# Side-chain changes in a minibinder against RPS9

The target is RPS9, with this sequence: MGGVIRRRKIATTPRNPWEKSRIIKELQLLGKYGLRNKKELWTILTISKKDKEQARKLLITTDKEEFMTEGRALLNKLFKLGLISGVDFNDEEDIMKCLKDVLNLELGDYLERRLQSCVARVGYGRNMNHARSLITQSQIVLDGRVVNKPGMMIRSENEGKIQINPNSALGKGKKGRFAKKSEKKEEEE

The starting minibinder is: LDPEVISLAMNFISYLRAARAGDGDDDDGPLSPENKQLLKELLELFKQEDPDAEEIIEEIEEVLNQ

Structure prediction before any mutation:
Amino acid sequence: MGGVIRRRKIATTPRNPWEKSRIIKELQLLGKYGLRNKKELWTILTISKKDKEQARKLLITTDKEEFMTEGRALLNKLFKLGLISGVDFNDEEDIMKCLKDVLNLELGDYLERRLQSCVARVGYGRNMNHARSLITQSQIVLDGRVVNKPGMMIRSENEGKIQINPNSALGKGKKGRFAKKSEKKEEEE
Amino acid sequence: LDPEVISLAMNFISYLRAARAGDGDDDDGPLSPENKQLLKELLELFKQEDPDAEEIIEEIEEVLNQ
């Protein structure tokens, strides 16, 4: 315990109000989406930032072929993730409109596309934390394959294919220890 | 500081302690550089905005020193 720097504890630097707001928002997002690690939030922020940078680049480009080709690629990716809808990939004006909509996407919209969020939304987990536990315990399958990555991004077409693992204790209709005791008591009557 | 913010901070600290017990989520463990930085930012925020919250400040410092 030696070597404590005494004067540093007294000299607290005034916080920028923007930093306070950022810290609070990060805590709110971590709690709302059941994240355990700021890195998980940072990963989504990085993806969101890259998508917005690409959209901004395409909105100012003068190369029509680049605009149409790369615009379609970006918008198709986001359409498959369920982040945008209603895009006509052959209409230049519609592509431009949707690229502007990409700039308005929020971090929470991306966080809703995590497997953890989808499992909780479908109702298998009581809350985000329970959904995360189900996934890490291999009790969730996607299209018949066990998935154990809570941060896996789920395409909109695949959201309906999320199911309880039929080979798990929960999938076999097994109940918790308390529910099992209640069932036995009723049967013996 | 707002009681909601205090509650969120306590939940975050609780999650970090539970993750150290080997939850296996594995991004670099509960004290990844990103989590450590957020804890340091929280510590400074509490010291500036709510220095009377001694219990929370001590909990953050304990996690940072482990």
């Amino acid at each position: 315990m030696g070597g404590v720097i005494r004067r540093r504890k007294i000299a607290t630097t005034p916080r920028n109000p923007w930093e306070k707001s950022r810290i609070i928002k990060e805590l709110q997002l971590l709690g709302k989406y059941g994240l355990r690690n700021k890195k998980e939030l940072w990963t989504i922020l990085t993806i969101s930032k890259k998508d917005k940078e690409q959209a901004r680049k395409l909105l100012i480009t003068t190369d029509k072929e680049e605009f149409m080709t790369e615009g379609r690629a970006l918008l198709n990716k986001l359409f498959k993730l369920g982040l945008i809808s209603g895009v006509d990939f052959n209409d230049e004006e519609d592509i431009m409109k949707c690229l502007k909509d990409v700039l308005n996407l929020e971090l929470g919209d991306y966080l809703e596309r995590r497997l953890q969020s989808c499992v909780a939304r479908v109702g298998y987990g009581r809350n985000m934390n329970h959904a995360r536990s189900l996934i890490t315990q291999s009790q969730i399958v996607l299209d018949g394959r066990v998935v154990n990555k809570p941060g896996m991004m789920i395409r909109s077409e695949n959201e309906g294919k999320i199911q309880i693992n039929p080979n798990s204790a929960l999938g076999k209709g097994k109940k918790g220890r308390f529910a099992k005791k209640s069932e036995k008591k009723e049967e013996e009557e | 500081l707002d009681p909601e913010v205090i509650s969120l901070a306590m939940n975050f600290i609780s999650y970090l302690r539970a993750a150290r017990a080997g939850d296996g989520d594995d991004d670099d463990g509960p004290l990844s550089p990103e989590n450590k930085q957020l804890l340091k930012e929280l510590l400074e925020l509490f010291k500036q905005e709510d220095p009377d919250a001694e219990e929370i400040i001590e909990e953050i410092e304990e996690v940072l020193n482990q």

All structures and binding effects here are predictions rather than measurements, and they may be mistaken.

## Position 35 and the binder's loops

The first mutant, Ala53Gln, leaves predicted binding about the same. Position 53 is in a binder loop, and neither alanine nor the longer, polar glutamine makes a lasting contact with the target. The starting sequence remains the working design.

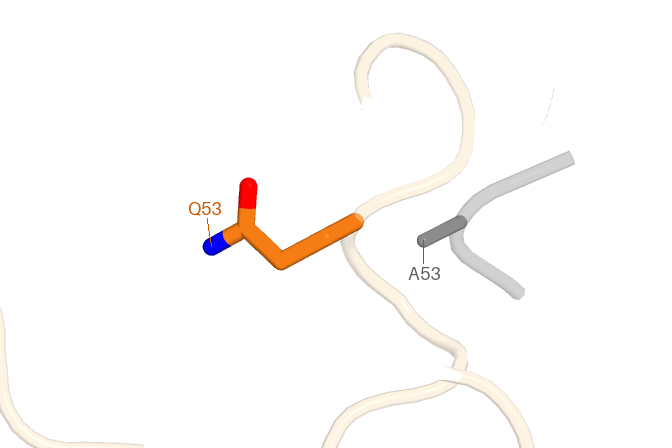
Ala53Gln, with the old side chain in gray and the new one in orange; target residues are blue in these close-ups, but none is near enough to appear here. The close-ups each come from a single predicted structure, whose polar contacts are dashed; the discussion ignores those that don't recur across predictions.

Asn35Tyr, in the binder's second helix, is a large predicted loss. The asparagine rests against the target's Asn37 and hydrogen-bonds both to that residue and to the backbone of target Lys38. With tyrosine, the model cannot place the binder reliably. A bulky ring probably does not fit where a short polar group meets the target's main chain.

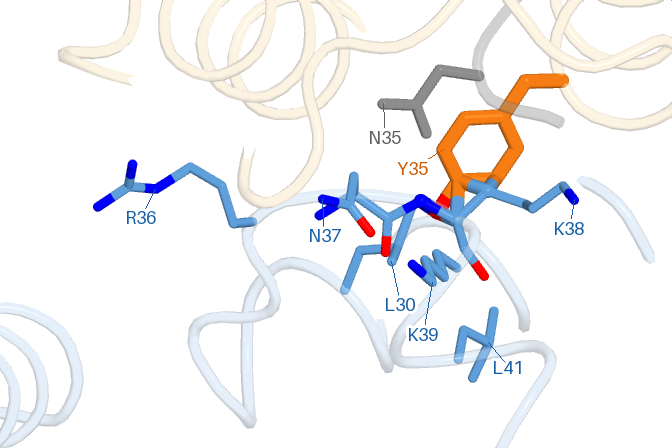
Asn35Tyr beside target Leu30, Arg36, Asn37, Lys38, Lys39 and Leu41.

Asn35Gln also makes a far poorer predicted binder, again with no dependable bound structure. Glutamine keeps the amide but holds it one methylene farther out, which suggests that reach matters here as well as the ability to hydrogen-bond. Asn35 stays in the working design.

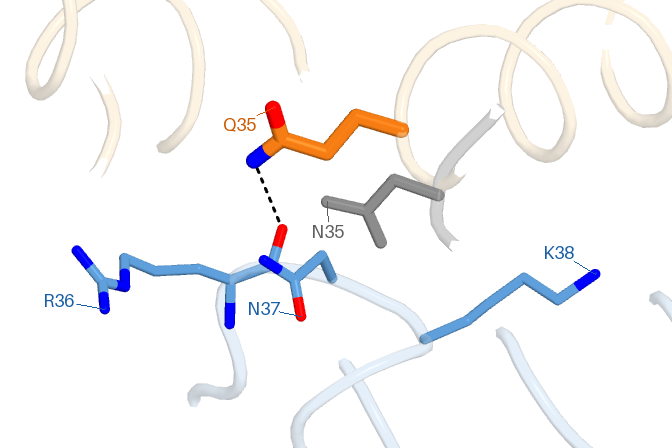
Asn35Gln with target Arg36, Asn37 and Lys38.

With Gly29Ala, the modelled interaction hardly changes. This loop glycine only grazes target Asn37, and alanine makes no consistent contact. A salt bridge appears between binder Asp25 and target Arg36, but it brings no net benefit, and the mutation is not kept.

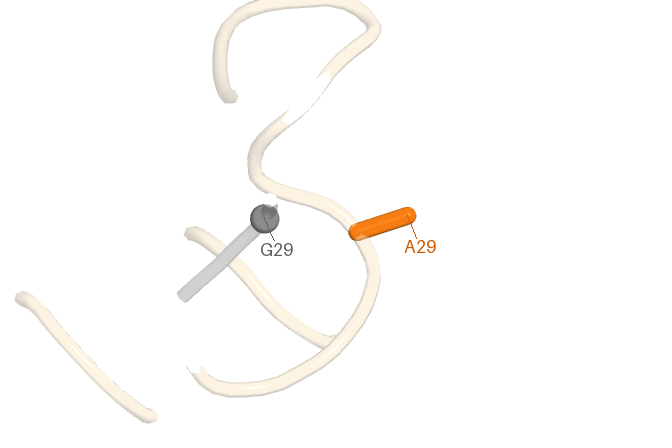
Gly29Ala, with the old binder overlaid on the new pose and no target residue close enough to show.

## The helices facing target residues 20 to 30

Phe12Val and Glu49Asn together are predicted to weaken binding sharply. Phe12, in the first helix, lies against target Leu27 and Leu30, while Glu49, in the second, leans on target Lys20 and forms a salt bridge with it. The mutant shrinks a hydrophobic side chain and removes a charge at once, and its position on the target becomes uncertain. Either mutation, or both, could be responsible.

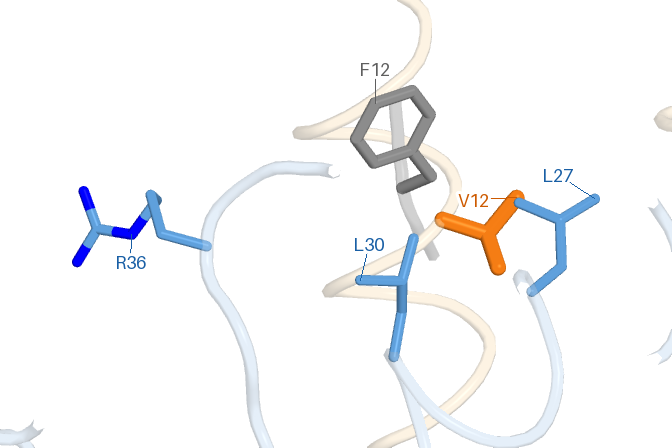
Phe12Val near target Leu27, Leu30 and Arg36.

Ser7Arg with Leu38Phe gives a better predicted binder. Position 7, in the first helix, has no persistent target contact as serine or arginine. In the second helix, Leu38 touches only the target's Lys38, whereas the phenylalanine also reaches target Ile23, Glu26, Leu27 and Leu30. Binder Leu45 picks up Ile23, and Phe12 gives up Leu27.

A broad ring covering a largely hydrophobic patch is the plausible explanation, although neither mutation is tested alone. Both enter the working design.

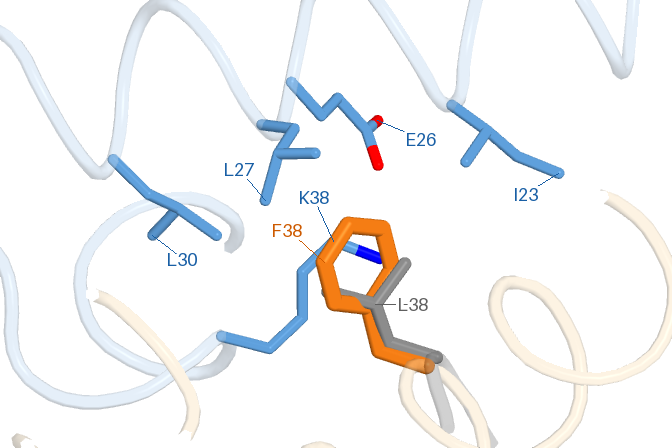
Leu38Phe among target Ile23, Glu26, Leu27, Leu30 and Lys38.

Glu44Gln produces no clear predicted gain or loss. The glutamate, in the second helix, has no regular partner on the target, and glutamine merely brushes target Lys9. The charge seems to matter little here, and Glu44 is retained.

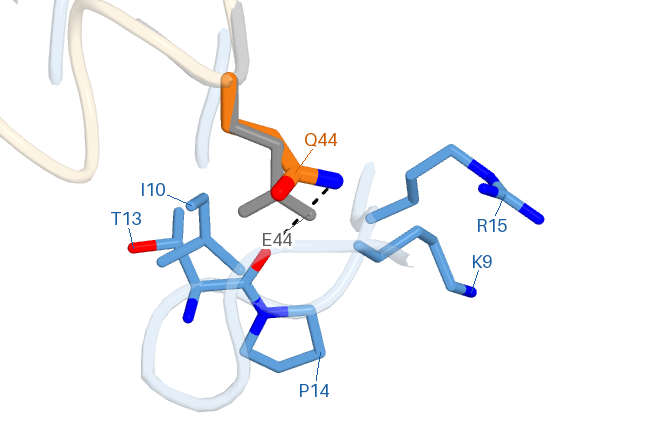
Glu44Gln near target Lys9, Ile10, Thr13, Pro14 and Arg15, with the old binder overlaid on the new pose.

The Ala9Asn mutant is much less likely to bind, by the model. Ala9, in the first helix, makes only light contact with target Leu27, yet replacing it leaves no trustworthy complex. A light contact need not mean spare room: asparagine may crowd the leucine or bury a polar group without a partner. It is also a poorer helix former than alanine.

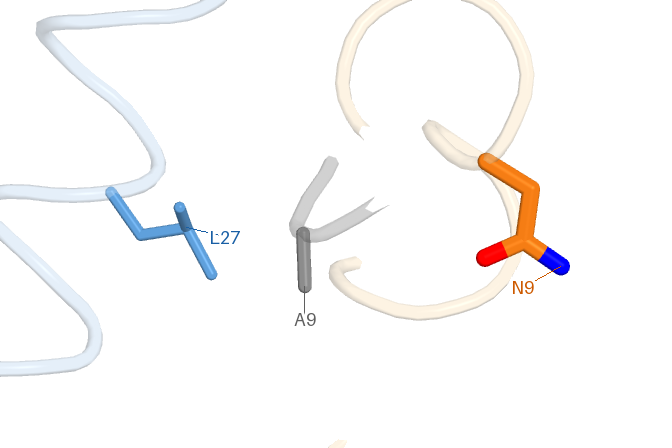
Ala9Asn next to target Leu27, with the mutant overlaid on the earlier design's pose.

Combining Ala9Gln with Glu49Arg makes the modelled interaction much weaker, and the binder again has no well-defined placement. Glutamine puts another larger, polar group beside target Leu27, while arginine replaces the salt-bridge partner of target Lys20 with a like charge. Both are plausible liabilities, but their effects cannot be separated. Ala9 and Glu49 stay.

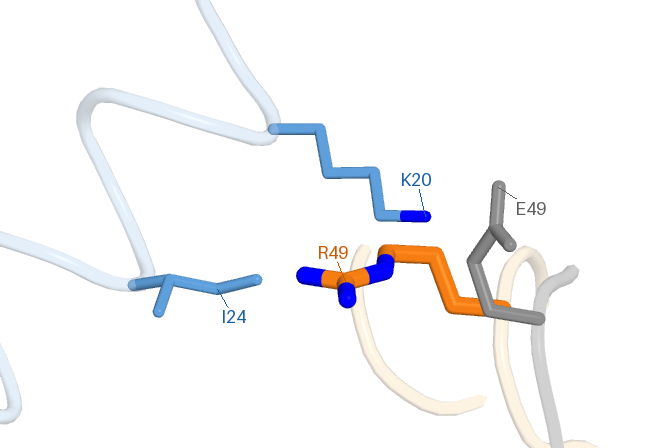
Glu49Arg by target Lys20 and Ile24, with the mutant overlaid on the earlier design's pose.

Phe12Val, this time alone, is a predicted gain. In the working design Phe12 rests on target Leu30; valine instead makes glancing contacts with Leu27, Leu30, Arg36 and Asn37. Binder Asn35 gains a hydrogen bond to the backbone of target Lys39, while binder Glu34 loses target Lys38 and binder Leu42 loses target Ile23.

With Phe38 now covering the target's leucines, a smaller neighbor may let the binder settle more comfortably. The earlier loss with Val12 could therefore reflect Glu49Asn, the absence of Phe38, or both. Val12 is carried forward.

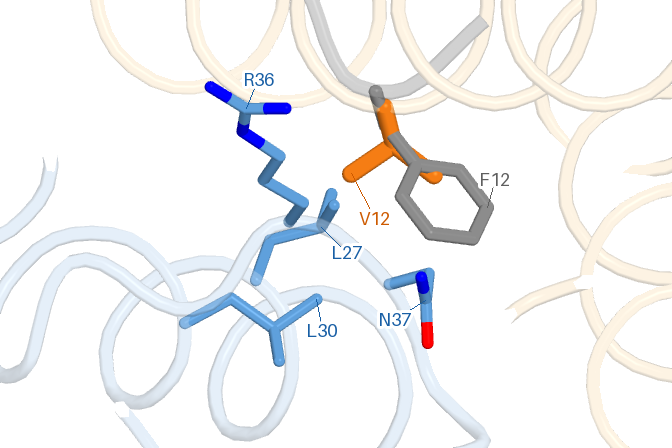
Phe12Val with target Leu27, Leu30, Arg36 and Asn37, the old binder overlaid on the new pose.

## Polar contacts and the edges of the interface

Asn35Asp is predicted to strengthen binding. Going in, the asparagine touches target Asn37 and hydrogen-bonds to the backbone of Lys38 and Lys39. Aspartate keeps the Asn37 contact and the Lys38 bond, loses the Lys39 bond, and nestles against Lys38. In the binder's loop, Asp26 now meets target Thr136 and Ser32 meets target Lys39, though Asp27 comes near the like-charged target Glu40.

Unlike tyrosine or glutamine, aspartate preserves the size of asparagine. Its negative charge probably suits backbone NH groups and the nearby lysines, even without a salt bridge of its own. Asp35 joins the working design.

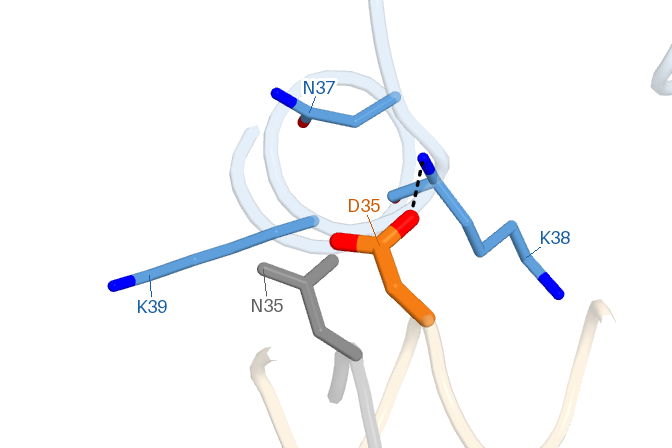
Asn35Asp against target Asn37, Lys38 and Lys39.

Pairing Val5Trp with Asp26Gln brings a large predicted loss. Tryptophan, in the first helix, contacts target Ile24 just as valine does, so its bulk finds no new partner. In the loop, Asp26 forms a salt bridge with target Arg132 and touches Thr136, and glutamine does neither. Binder Glu41 also ends up near target Glu19, while binder Asp27 is no longer close to target Glu40. The lost salt bridge, the oversized ring or both may be to blame, and neither mutation is kept.

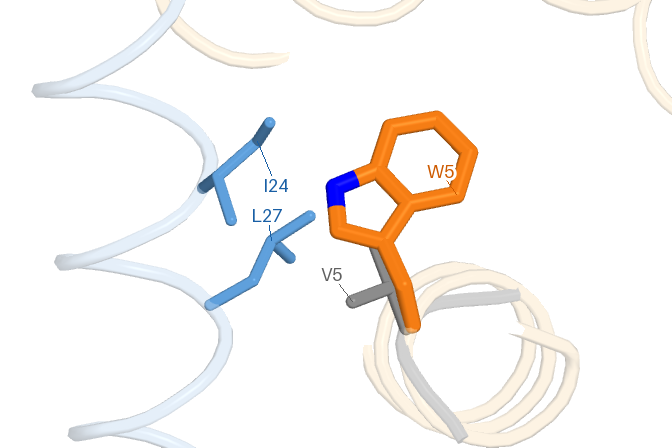
Val5Trp beside target Ile24 and Leu27, with the old binder overlaid on the new pose.

Asp35Lys plus Leu45Glu leaves the binder far less likely to bind, by the model, which finds no convincing arrangement for the pair of proteins. Lysine brings a long, positive side chain to the spot where aspartate fits against target Asn37 and Lys38. Glutamate replaces the second-helix leucine that lies along target Lys20. Opposite charges might look attractive there, but the leucine is probably using the hydrocarbon part of the lysine. The blame cannot be divided, and both mutations are dropped.

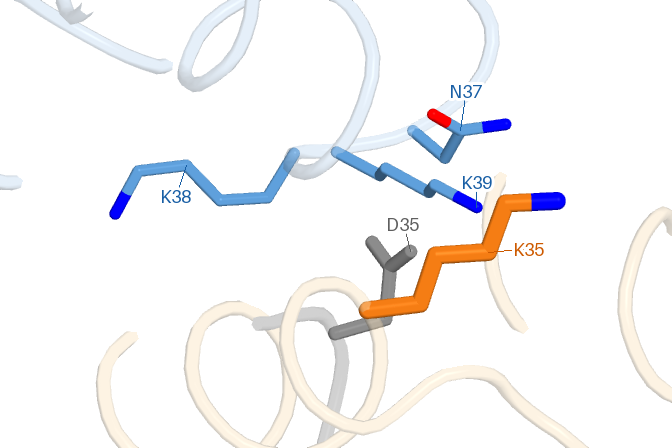
Asp35Lys with target Asn37, Lys38 and Lys39, the mutant overlaid on the earlier design's pose.

Glu41Lys yields a poorer predicted binder. Glu41, in the second helix, forms a salt bridge with target Arg22 and touches Ile23, but also sits near the like-charged Glu26. Lysine keeps the Ile23 contact and pairs with target Glu19 instead. Meanwhile binder Leu16, Asp26 and Leu42 lose their contacts with target Asn37, Thr136 and Leu27, respectively. The new salt bridge apparently does not make up for these losses, so Glu41 remains.

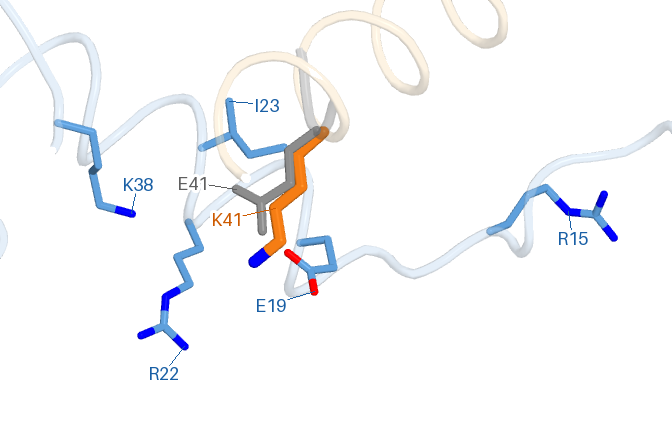
Glu41Lys amid target Arg15, Glu19, Arg22, Ile23 and Lys38.

For Asp27Arg, predicted binding is essentially unchanged. This loop aspartate forms a salt bridge with target Arg132 but lies close to target Glu40, and arginine engages neither. Binder Asp26 also loses Arg132 and Thr136, while Asp25 takes over the bridge to Arg132. Neighboring aspartates seem able to stand in for one another here. The working design keeps Asp27.

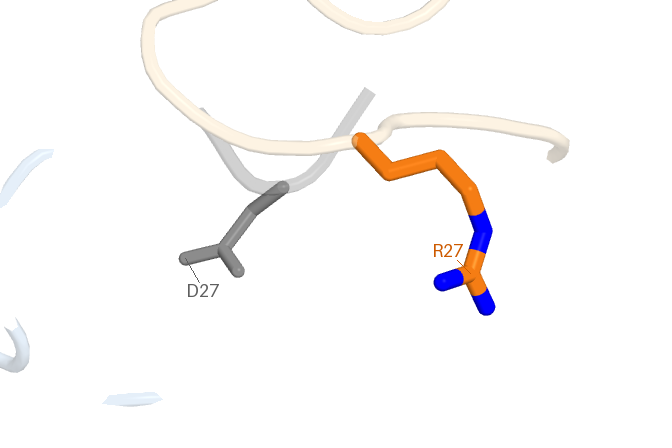
Asp27Arg, with the old binder overlaid on the new pose and no target residue near enough to show.

## The whole interface

The best design overall carries Ser7Arg, Phe12Val, Asn35Asp and Leu38Phe. It is a far better predicted binder than the starting sequence, and its interface is modelled with confidence.

Its sequence is: LDPEVIRLAMNVISYLRAARAGDGDDDDGPLSPEDKQFLKELLELFKQEDPDAEEIIEEIEEVLNQ

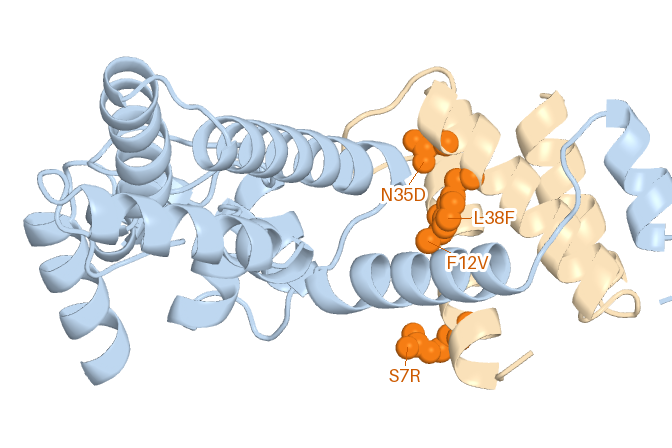
The final complex, with the target in pale blue, the binder in pale orange and the side chains that differ from the start as orange spheres.

The predictions favor hydrophobic coverage of the target helix bearing Ile24, Leu27 and Leu30. Binder Phe38 supplies the broad surface, supported by Val5, Leu8, Ala9 and Leu42. Larger is not always better: with Phe38 present, valine is preferred to phenylalanine at binder position 12, and position 9 fares much better as alanine than as asparagine.

At target Asn37 and Lys38, the model favors a short hydrogen-bond acceptor at binder position 35, with aspartate ahead of asparagine. Longer or bulkier side chains are best avoided there.

Around this core, acidic binder residues meet the target's basic ones: Glu41 with Arg22, Glu49 with Lys20, and the loop's Asp25 to Asp27 with Arg36 and Arg132. The predictions argue against reversing the charge at position 41. They also support keeping Asp26, Leu45 and Glu49, though less firmly, since each is changed only alongside another residue. The single mutations at binder positions 27, 29, 44 and 53 make little predicted difference.